Q: What is the target?

A: A putative sigma-54 modulation protein from Lacibacter cauensis, possibly just one domain of it. The site is mostly helical, mixing charged and aromatic side chains.

Q: The binder is an antibody Fv, numbered sequentially along each chain.

Target: MTVKIQTVRFDADAKLIEYVKQRVQKLYNFHDRITKVDVFLKLDNVVHNIKDKVAEIKVHVPKQHLFVKQTSKSFEQSFDEALDSLITQLKRKKEKQYDL

Starting design: VH: QVQLTESGPGLVAPSQSLSITCTVSGFSLNLYDLHWVRQPPGKGLEWLVVIDLNGKKYYNSALKSRLSISKDNSKSQVFLKMNSLQTDDTAMYYCARDDPIDYWGQGTTLTVSS VL: DIELTQSPATLSVTPGDSVSLSCRASQSIGFKVHWYQQKSHESPRLLIKYATRLDSGIPSRFSGSGSGTDFTLSINSVETEDFGMYFCQQNGNHYLTFGGGTKLEIK

In silico complex, binder last:
């Protein structure tokens, strides 16, 4: 599984990048054929220079991809919430395969 | 619909062992973590142990020497064993799903008494 | 081990009051705190996950805030069905802990 992490309009510290790399491995528990994961970390200007911290995750599997986006005041929180949303989607897909 | 059901012995003498089964339906143990949590009468919640979807186990450090957990994915069952029971092990025992916990069983009462 | 301290231990209110319940962690857990309600003779029920995210089906009068070590559950205009115990729980690592609970009771 190849993981690419891109930051937009800010420099992420090494702790954040390592956090994302470690956490994204959890996706493999829910799909055997993930070929690539793209993570985009972005600042978004919302109100009075208070910037929202956006995490987008795109997961590539054979012939398709899954995409989620979450926003909060912390990149770690936005990423973990996005990851949780992806995991929920993957679990629902697996449960349909199990006829549950 | 998601359901977790605990079953156990109800009453056990001191120094004996507890065996409790959690039977689940509406989801696969291959996809979810399963926890055991207990609650003494009139008291708060105490986390005991988890078995994750891959079979990895993490124990409450204070109780680790007395606890074991296992599961059978094909039977949809998770098993808790607790040794050397004392009266202060009297509690409601819950199984609970996932991290963070999203579903709880109804619980089974254990009384440890002579 | 990560310790969670809830305060106050008991909160007596009249329906319609707004309240805040505190949960403090012994070390930083980021946003990895979750809130549960437990009514008498019932199992706990998930209210809020990841400090601020309301679980599906939970009324909007419930909200959560905080990060790091200090977390708050707020109930805007308490209803009669809200009385009971409230617990915070952390999963900042693989080892879960619960706070001691706050009892919300009718005044």
């Amino acid at each position: 599984m190849t993981v690419k992490i891109q930051t937009v309009r800010f420099d992420a510290d090494a702790k954040l990048i390592e956090y994302v790399k470690q956490r994204v491995q959890k996706l493999y528990n829910f799909h055997d054929r993930i070929t690539k994961v793209d993570v985009f970390l972005k600042l978004d200007n919302v109100v009075h220079n208070i910037k929202d911290k956006v995490a987008e995750i795109k997961v590539h599997v054979p012939k398709q991809h899954l995409f989620v986006k979450q926003t909060s005041k912390s990149f770690e929180q936005s990423f973990d919430e996005a990851l949780d949303s992806l995991i929920t989607q993957l679990k629902r897909k697996k449960e349909k395969q199990y006829d549950l | 619909q998601v359901q977790l059901t605990e079953s156990g012995p109800g009453l056990v003498a001191p120094s004996q062992s507890l065996s409790i089964t959690c039977t689940v339906s509406g989801f696969s143990l291959n996809l979810y973590d399963l926890h055991w949590v207990r609650q003494p009468p009139g008291k708060g919640l105490e986390w005991l142990v988890v078995i994750d979807l891959n079979g990895k186990k993490y124990y409450n450090s204070a109780l680790k020497s007395r606890l074991s957990i296992s599961k059978d994915n094909s039977k949809s069952q998770v098993f808790l064993k607790m040794n050397s029971l004392q009266t202060d092990d009297t509690a409601m025992y819950y199984c609970a799903r996932d991290d963070p916990i999203d579903y709880w069983g109804q619980g089974t009462t254990l009384t440890v008494s002579s | 081990d990560i310790e969670l301290t809830q305060s106050p231990a008991t909160l007596s209110v009249t329906p319609g009051d707004s309240v805040s319940l505190s949960c403090r962690a012994s070390q930083s857990i980021g946003f990895k705190v979750h809130w549960y309600q437990q009514k008498s003779h019932e199992s706990p029920r998930l209210l809020i996950k990841y400090a601020t995210r309301l679980d599906s089906g939970i009324p909007s009068r419930f909200s959560g805030s905080g990060s790091g070590t200090d977390f708050t559950l707020s109930i805007n205009s308490v209803e009669t069905e809200d009385f009971g115990m409230y617990f915070c729980q952390q999963n900042g690592n693989h080892y879960l802990t619960f706070g001691g609970g706050t009892k919300l009771e009718i005044k």

How do they meet?

A: Heavy CDR-H1 lies against target K91, K94, E95 and Y98, and CDR-H2 against N29 and F30. The light chain covers target E76, Q77 and D80. All structures and outcomes here are computed predictions, not measurements.

Q: What verdict do the predictions give light K32F with light Y50K?

A: Strongly unfavourable, with no reliable bound pose. Light K32 has a salt bridge to target D80 and a hydrogen bond to Y19, and phenylalanine can make neither. That may be the cost, though light Y50, which grazes target Q77, E81 and D84, changes too.

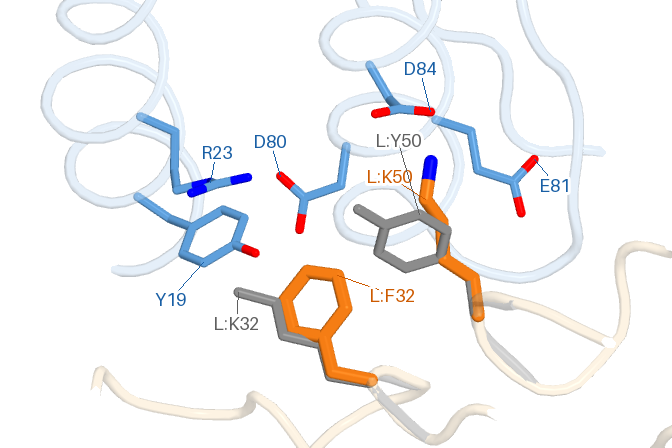
Light K32F and Y50K laid onto the earlier pose near target Y19, R23, D80, E81 and D84, with old side chains gray, new ones orange and target residues blue. Here and below, any dashes link polar atoms that lie close in one sampled model; the text counts only contacts that most of the models share.

Q: What do heavy G26S and light T52D do to predicted affinity?

A: They raise it, making this the best design so far. Light D52 keeps threonine's hydrogen bond to target Q77 and adds a salt bridge to K51, despite the like charge of E81 nearby. Light R53 also gains a hydrogen bond to the target T71 backbone. Heavy position 26 makes no stable contact either way, so the aspartate is the likelier cause.

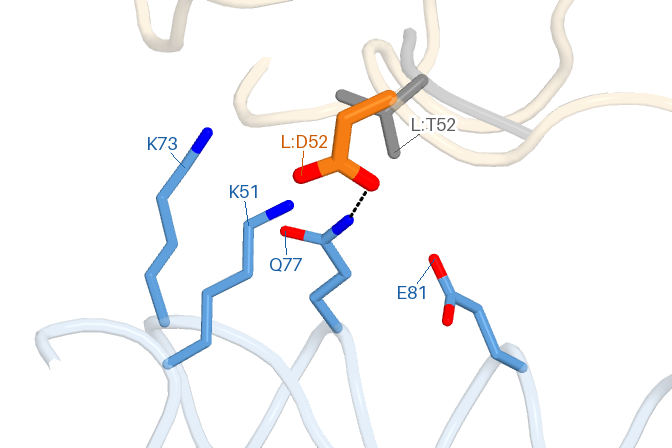
Light T52D with target K51, K73, Q77 and E81.

Q: Are heavy L53H and heavy D99K expected to hurt binding?

A: Yes, badly; no convincing pose emerges. Heavy L53 rests against target N29 and F30, where histidine may fit poorly. Heavy D99 has no consistent target contact, but reversing its charge could unsettle CDR-H3. Either could be responsible.

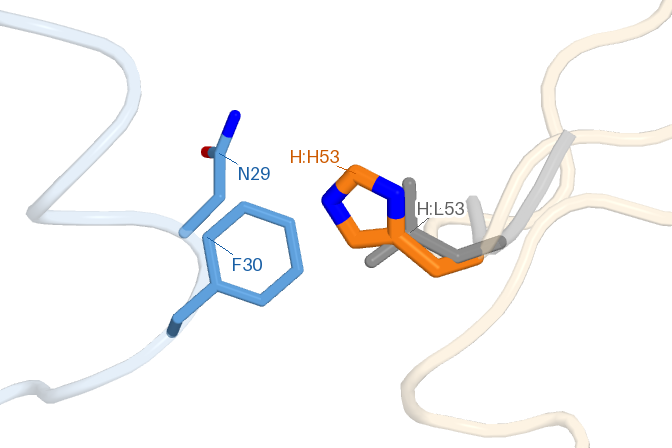
Heavy L53H with target N29 and F30.

Q: Would heavy L31H with light Y50N be a predicted gain or loss?

A: A large loss, with the pose left uncertain. In the best design so far, heavy L31 nestles against target K94, E95 and Y98, its backbone hydrogen-bonded to K91. Light Y50 lies on target E81 and bonds to Q77 through the backbone. The mutations plausibly disturb packing on both chains.

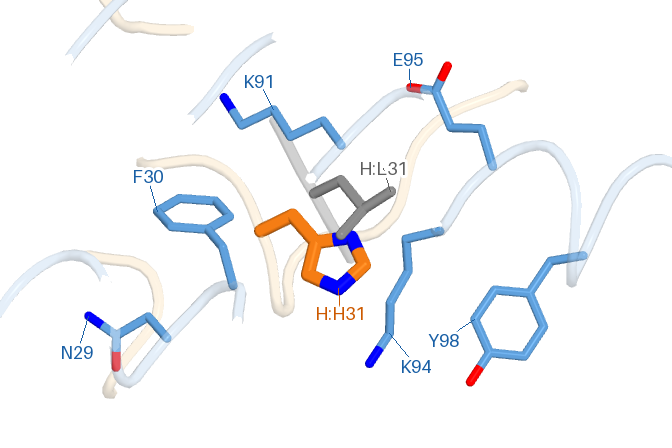
Heavy L31H with target N29, F30, K91, K94, E95 and Y98.

Q: Is modelled binding better after heavy L31F and light F31W?

A: No, far worse, and again without a dependable pose. Both side chains stay hydrophobic but grow. Heavy L31 already sits against its helix, and light F31 against target E76, Q77 and D80, so crowding at either spot is a possible explanation.

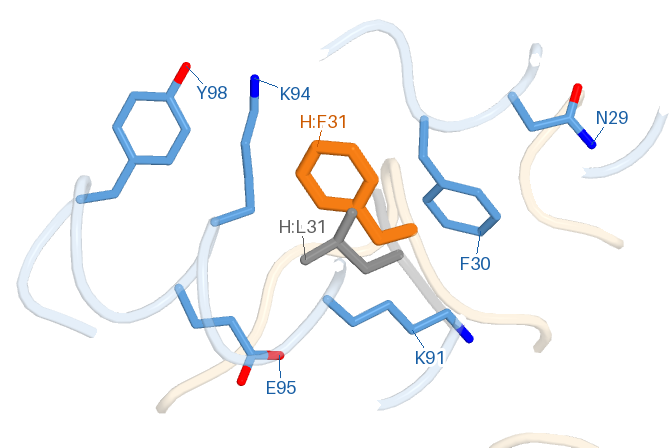
Heavy L31F with target N29, F30, K91, K94, E95 and Y98.

Q: What is the predicted verdict on heavy S28L with heavy N30R?

A: Strongly favourable, and this becomes the best design so far. Heavy S28 touches only target Y98, whereas leucine packs against K94, E95, Y98 and L100 and adds a backbone hydrogen bond to E95. The carbon stems of charged residues can make good hydrophobic partners. Heavy position 30 goes from no stable contact to brushing target K94 and Y98, so leucine probably contributes more.

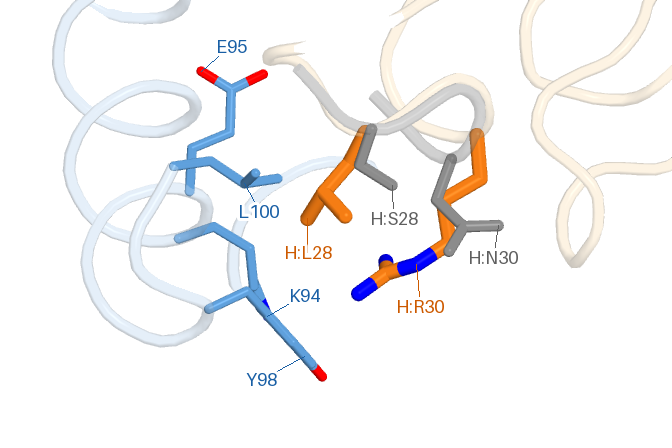
Heavy S28L and N30R with target K94, E95, Y98 and L100.

Q: How does computed affinity respond to heavy L28W and heavy Y32E?

A: It falls. Tryptophan keeps target Y98 and L100 but loses K94 and E95. Glutamate makes a salt bridge with target K91, but trades tyrosine's packing and hydrogen bond to E95 for a like-charge encounter. Heavy L31 also loses its backbone bond to K91. The new salt bridge apparently cannot cover these losses.

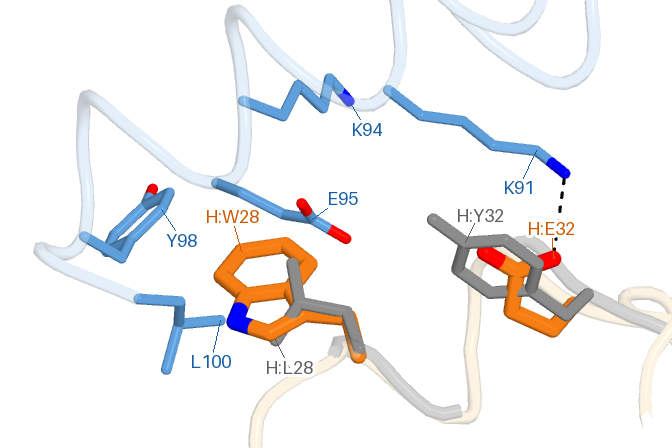
Heavy L28W and Y32E with target K91, K94, E95, Y98 and L100.

Q: Before I order heavy Y32R with light D52G, do they hurt predicted binding?

A: Yes, it suffers. Arginine pairs with target E95 but sits near positive K91, mirroring glutamate's problem. Glycine gives up light D52's links to target K51 and Q77. Two backbone hydrogen bonds also go: heavy L31 to target K91, and light G66 to target K73. Neutral tyrosine may suit heavy position 32 because it touches both charges and repels neither.

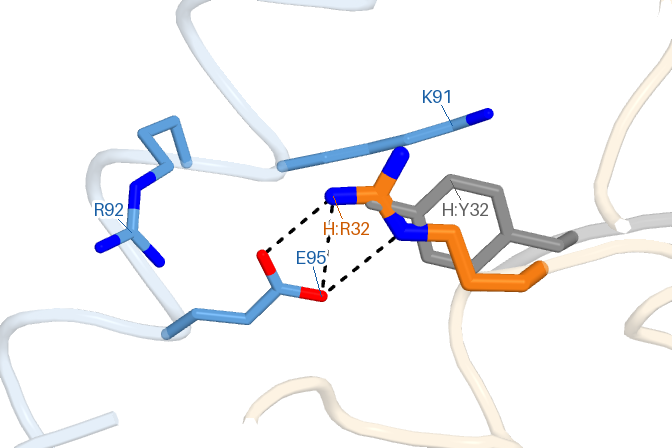
Heavy Y32R with target K91, R92 and E95.

Q: Are heavy L53I and light F31L a computed gain or loss?

A: A loss. Isoleucine keeps leucine's contacts with target N29 and F30. Light L31, however, reaches only target Q77, giving up E76 and D80. Light K32 loses its salt bridge to D80, and light Y50 its contacts with Q77 and E81. This suggests the ring at light position 31 helps seat its neighbours.

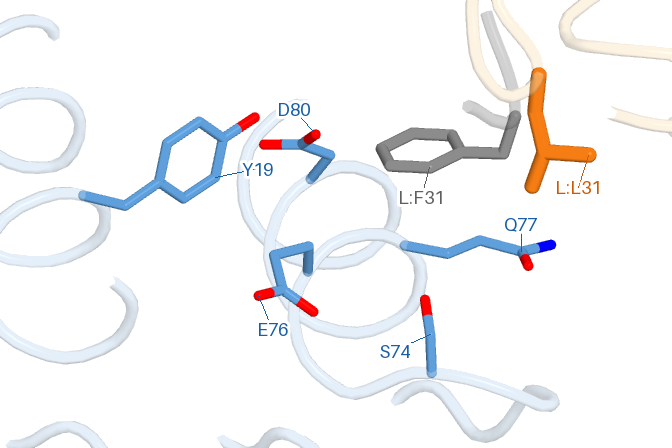
Light F31L with target Y19, S74, E76, Q77 and D80.

Q: Is binding predicted to improve after heavy L31Y and heavy Y32K?

A: No, it is far worse, with no trustworthy pose. Heavy L31, now packed against target K91 and K94, becomes a ring, while lysine replaces the tyrosine spanning K91 and E95 and could repel K91. Every ring tried at heavy position 31 accompanies a large drop, though always with a second mutation.

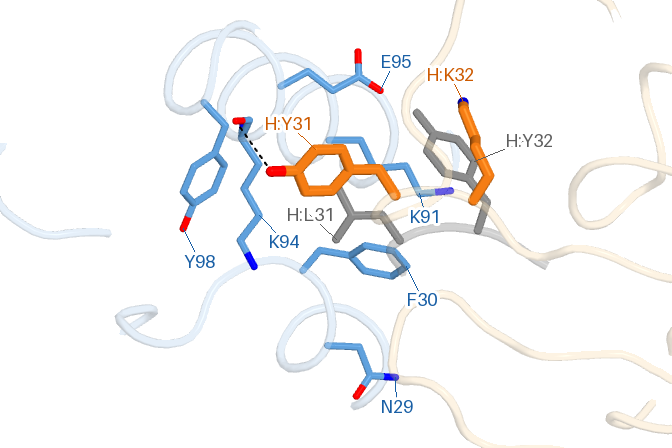
Heavy L31Y and Y32K with target N29, F30, K91, K94, E95 and Y98.

Q: What verdict do heavy S26I and heavy L53N get?

A: Neutral; predicted binding is about flat, and the best design so far stays. Heavy position 26 only skims target L100 with either residue. Asparagine keeps the contact with target F30 and drops N29, so heavy position 53 does not seem to require a hydrophobic side chain.

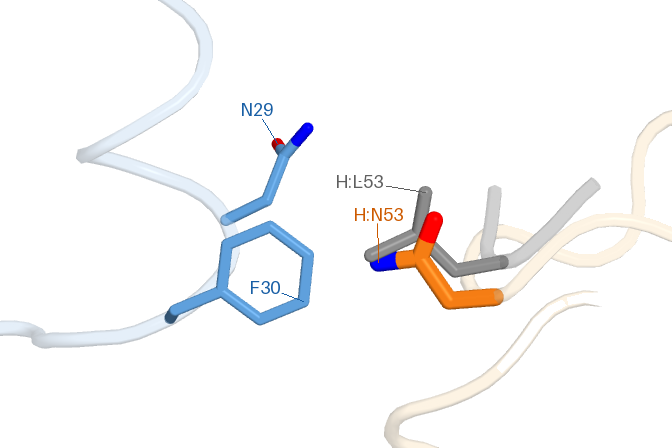
Heavy L53N with target N29 and F30.

Q: What do light K32Y and light R53V do to expected affinity?

A: They lower it. Tyrosine hydrogen-bonds to target Y19 and D80 and removes a like charge near R23, but gives up the D80 salt bridge. Valine still touches target E81, without arginine's salt bridge or its bond to the T71 backbone. Light G66 loses its bond to target K73 too. Removing two positive charges from an acidic surface is the likely cost.

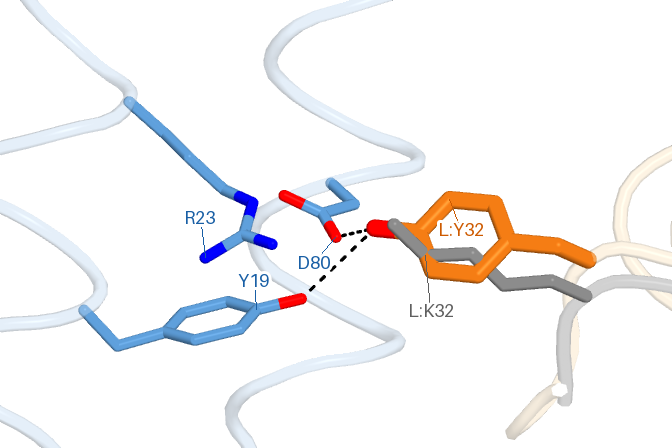
Light K32Y with target Y19, R23 and D80.

Q: Would light Y50L with light R53T hurt binding in the predictions?

A: Yes, it weakens. Leucine keeps tyrosine's contacts with target Q77 and E81 but no longer reaches D84. Threonine offers target E81 a hydrogen bond in place of a salt bridge, and the bonds to T71 and K73 disappear. Shorter reach and lost charge may both matter.

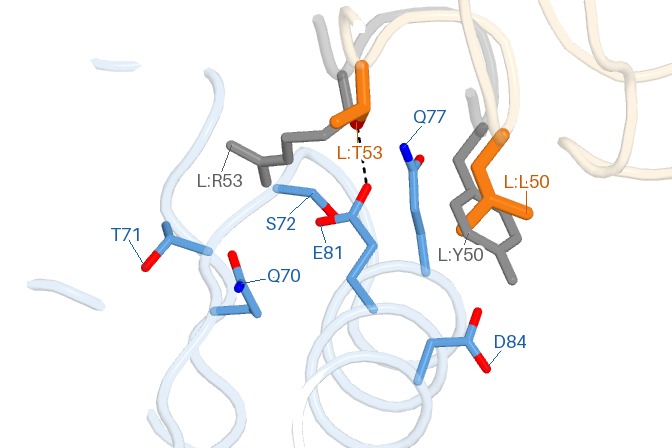
Light Y50L and R53T with target Q70, T71, S72, Q77, E81 and D84.

Q: Are heavy S26Y and heavy R30F a predicted gain or loss?

A: Neither, so they are not kept. Tyrosine, like serine, only grazes target L100. Phenylalanine packs against target K94 and Y98 more fully than arginine, and the contacts do not explain why that brings no benefit. It does suggest that arginine is not essential here.

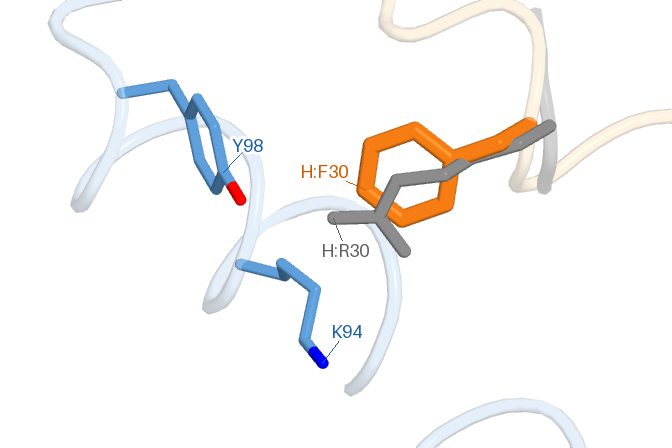
Heavy R30F with target K94 and Y98.

Q: Is computed binding better after light F31Y and light R53K?

A: No, about unchanged. Tyrosine preserves the ring's packing and adds hydrogen bonds to target Y19, D80 and the E76 backbone. Lysine keeps the salt bridge to target E81, though the bonds to T71 and K73 go. Gains and losses may cancel, or the ring and the charge may be what count.

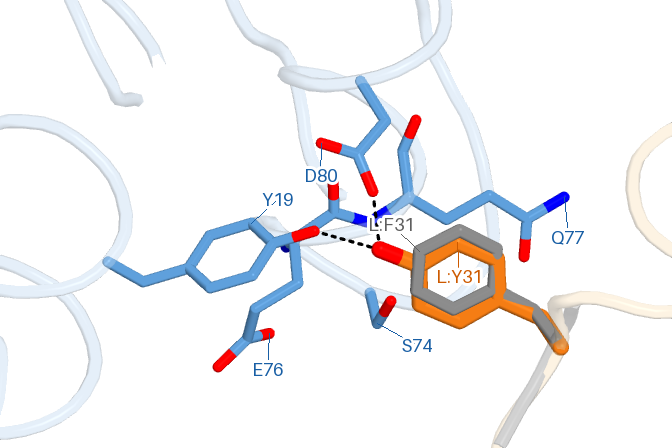
Light F31Y with target Y19, S74, E76, Q77 and D80.

Q: Which design is best overall?

A: The one carrying heavy G26S, S28L and N30R with light T52D. Its predicted binding is far better than the starting design's, and its interface is modelled with confidence.

Final design: VH: QVQLTESGPGLVAPSQSLSITCTVSSFLLRLYDLHWVRQPPGKGLEWLVVIDLNGKKYYNSALKSRLSISKDNSKSQVFLKMNSLQTDDTAMYYCARDDPIDYWGQGTTLTVSS VL: DIELTQSPATLSVTPGDSVSLSCRASQSIGFKVHWYQQKSHESPRLLIKYADRLDSGIPSRFSGSGSGTDFTLSINSVETEDFGMYFCQQNGNHYLTFGGGTKLEIK

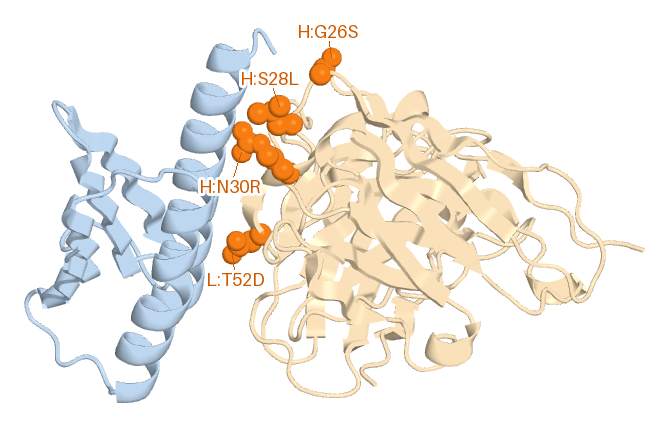
The final complex, with the target pale blue, the binder pale orange and side chains that differ from the start as orange spheres.

Q: What does this target want from a binder?

A: The mutations come in pairs, so preferences at single positions are inferences. On the heavy chain, the predictions favour leucines at 28 and 31 and a neutral tyrosine at 32, covering the target's K91 to L100 stretch, with heavy D98 pairing with K91. Heavy positions 26 and 30 look tolerant.

On the light chain, they favour phenylalanine or tyrosine at 31, tyrosine at 50, aspartate at 52 facing target K51, and positive side chains at 32 and 53 facing target D80 and E81.

They disfavour rings at heavy 28 or 31, a charge at heavy 32, smaller side chains at light 31 or 50, and removing the light chain's salt bridges.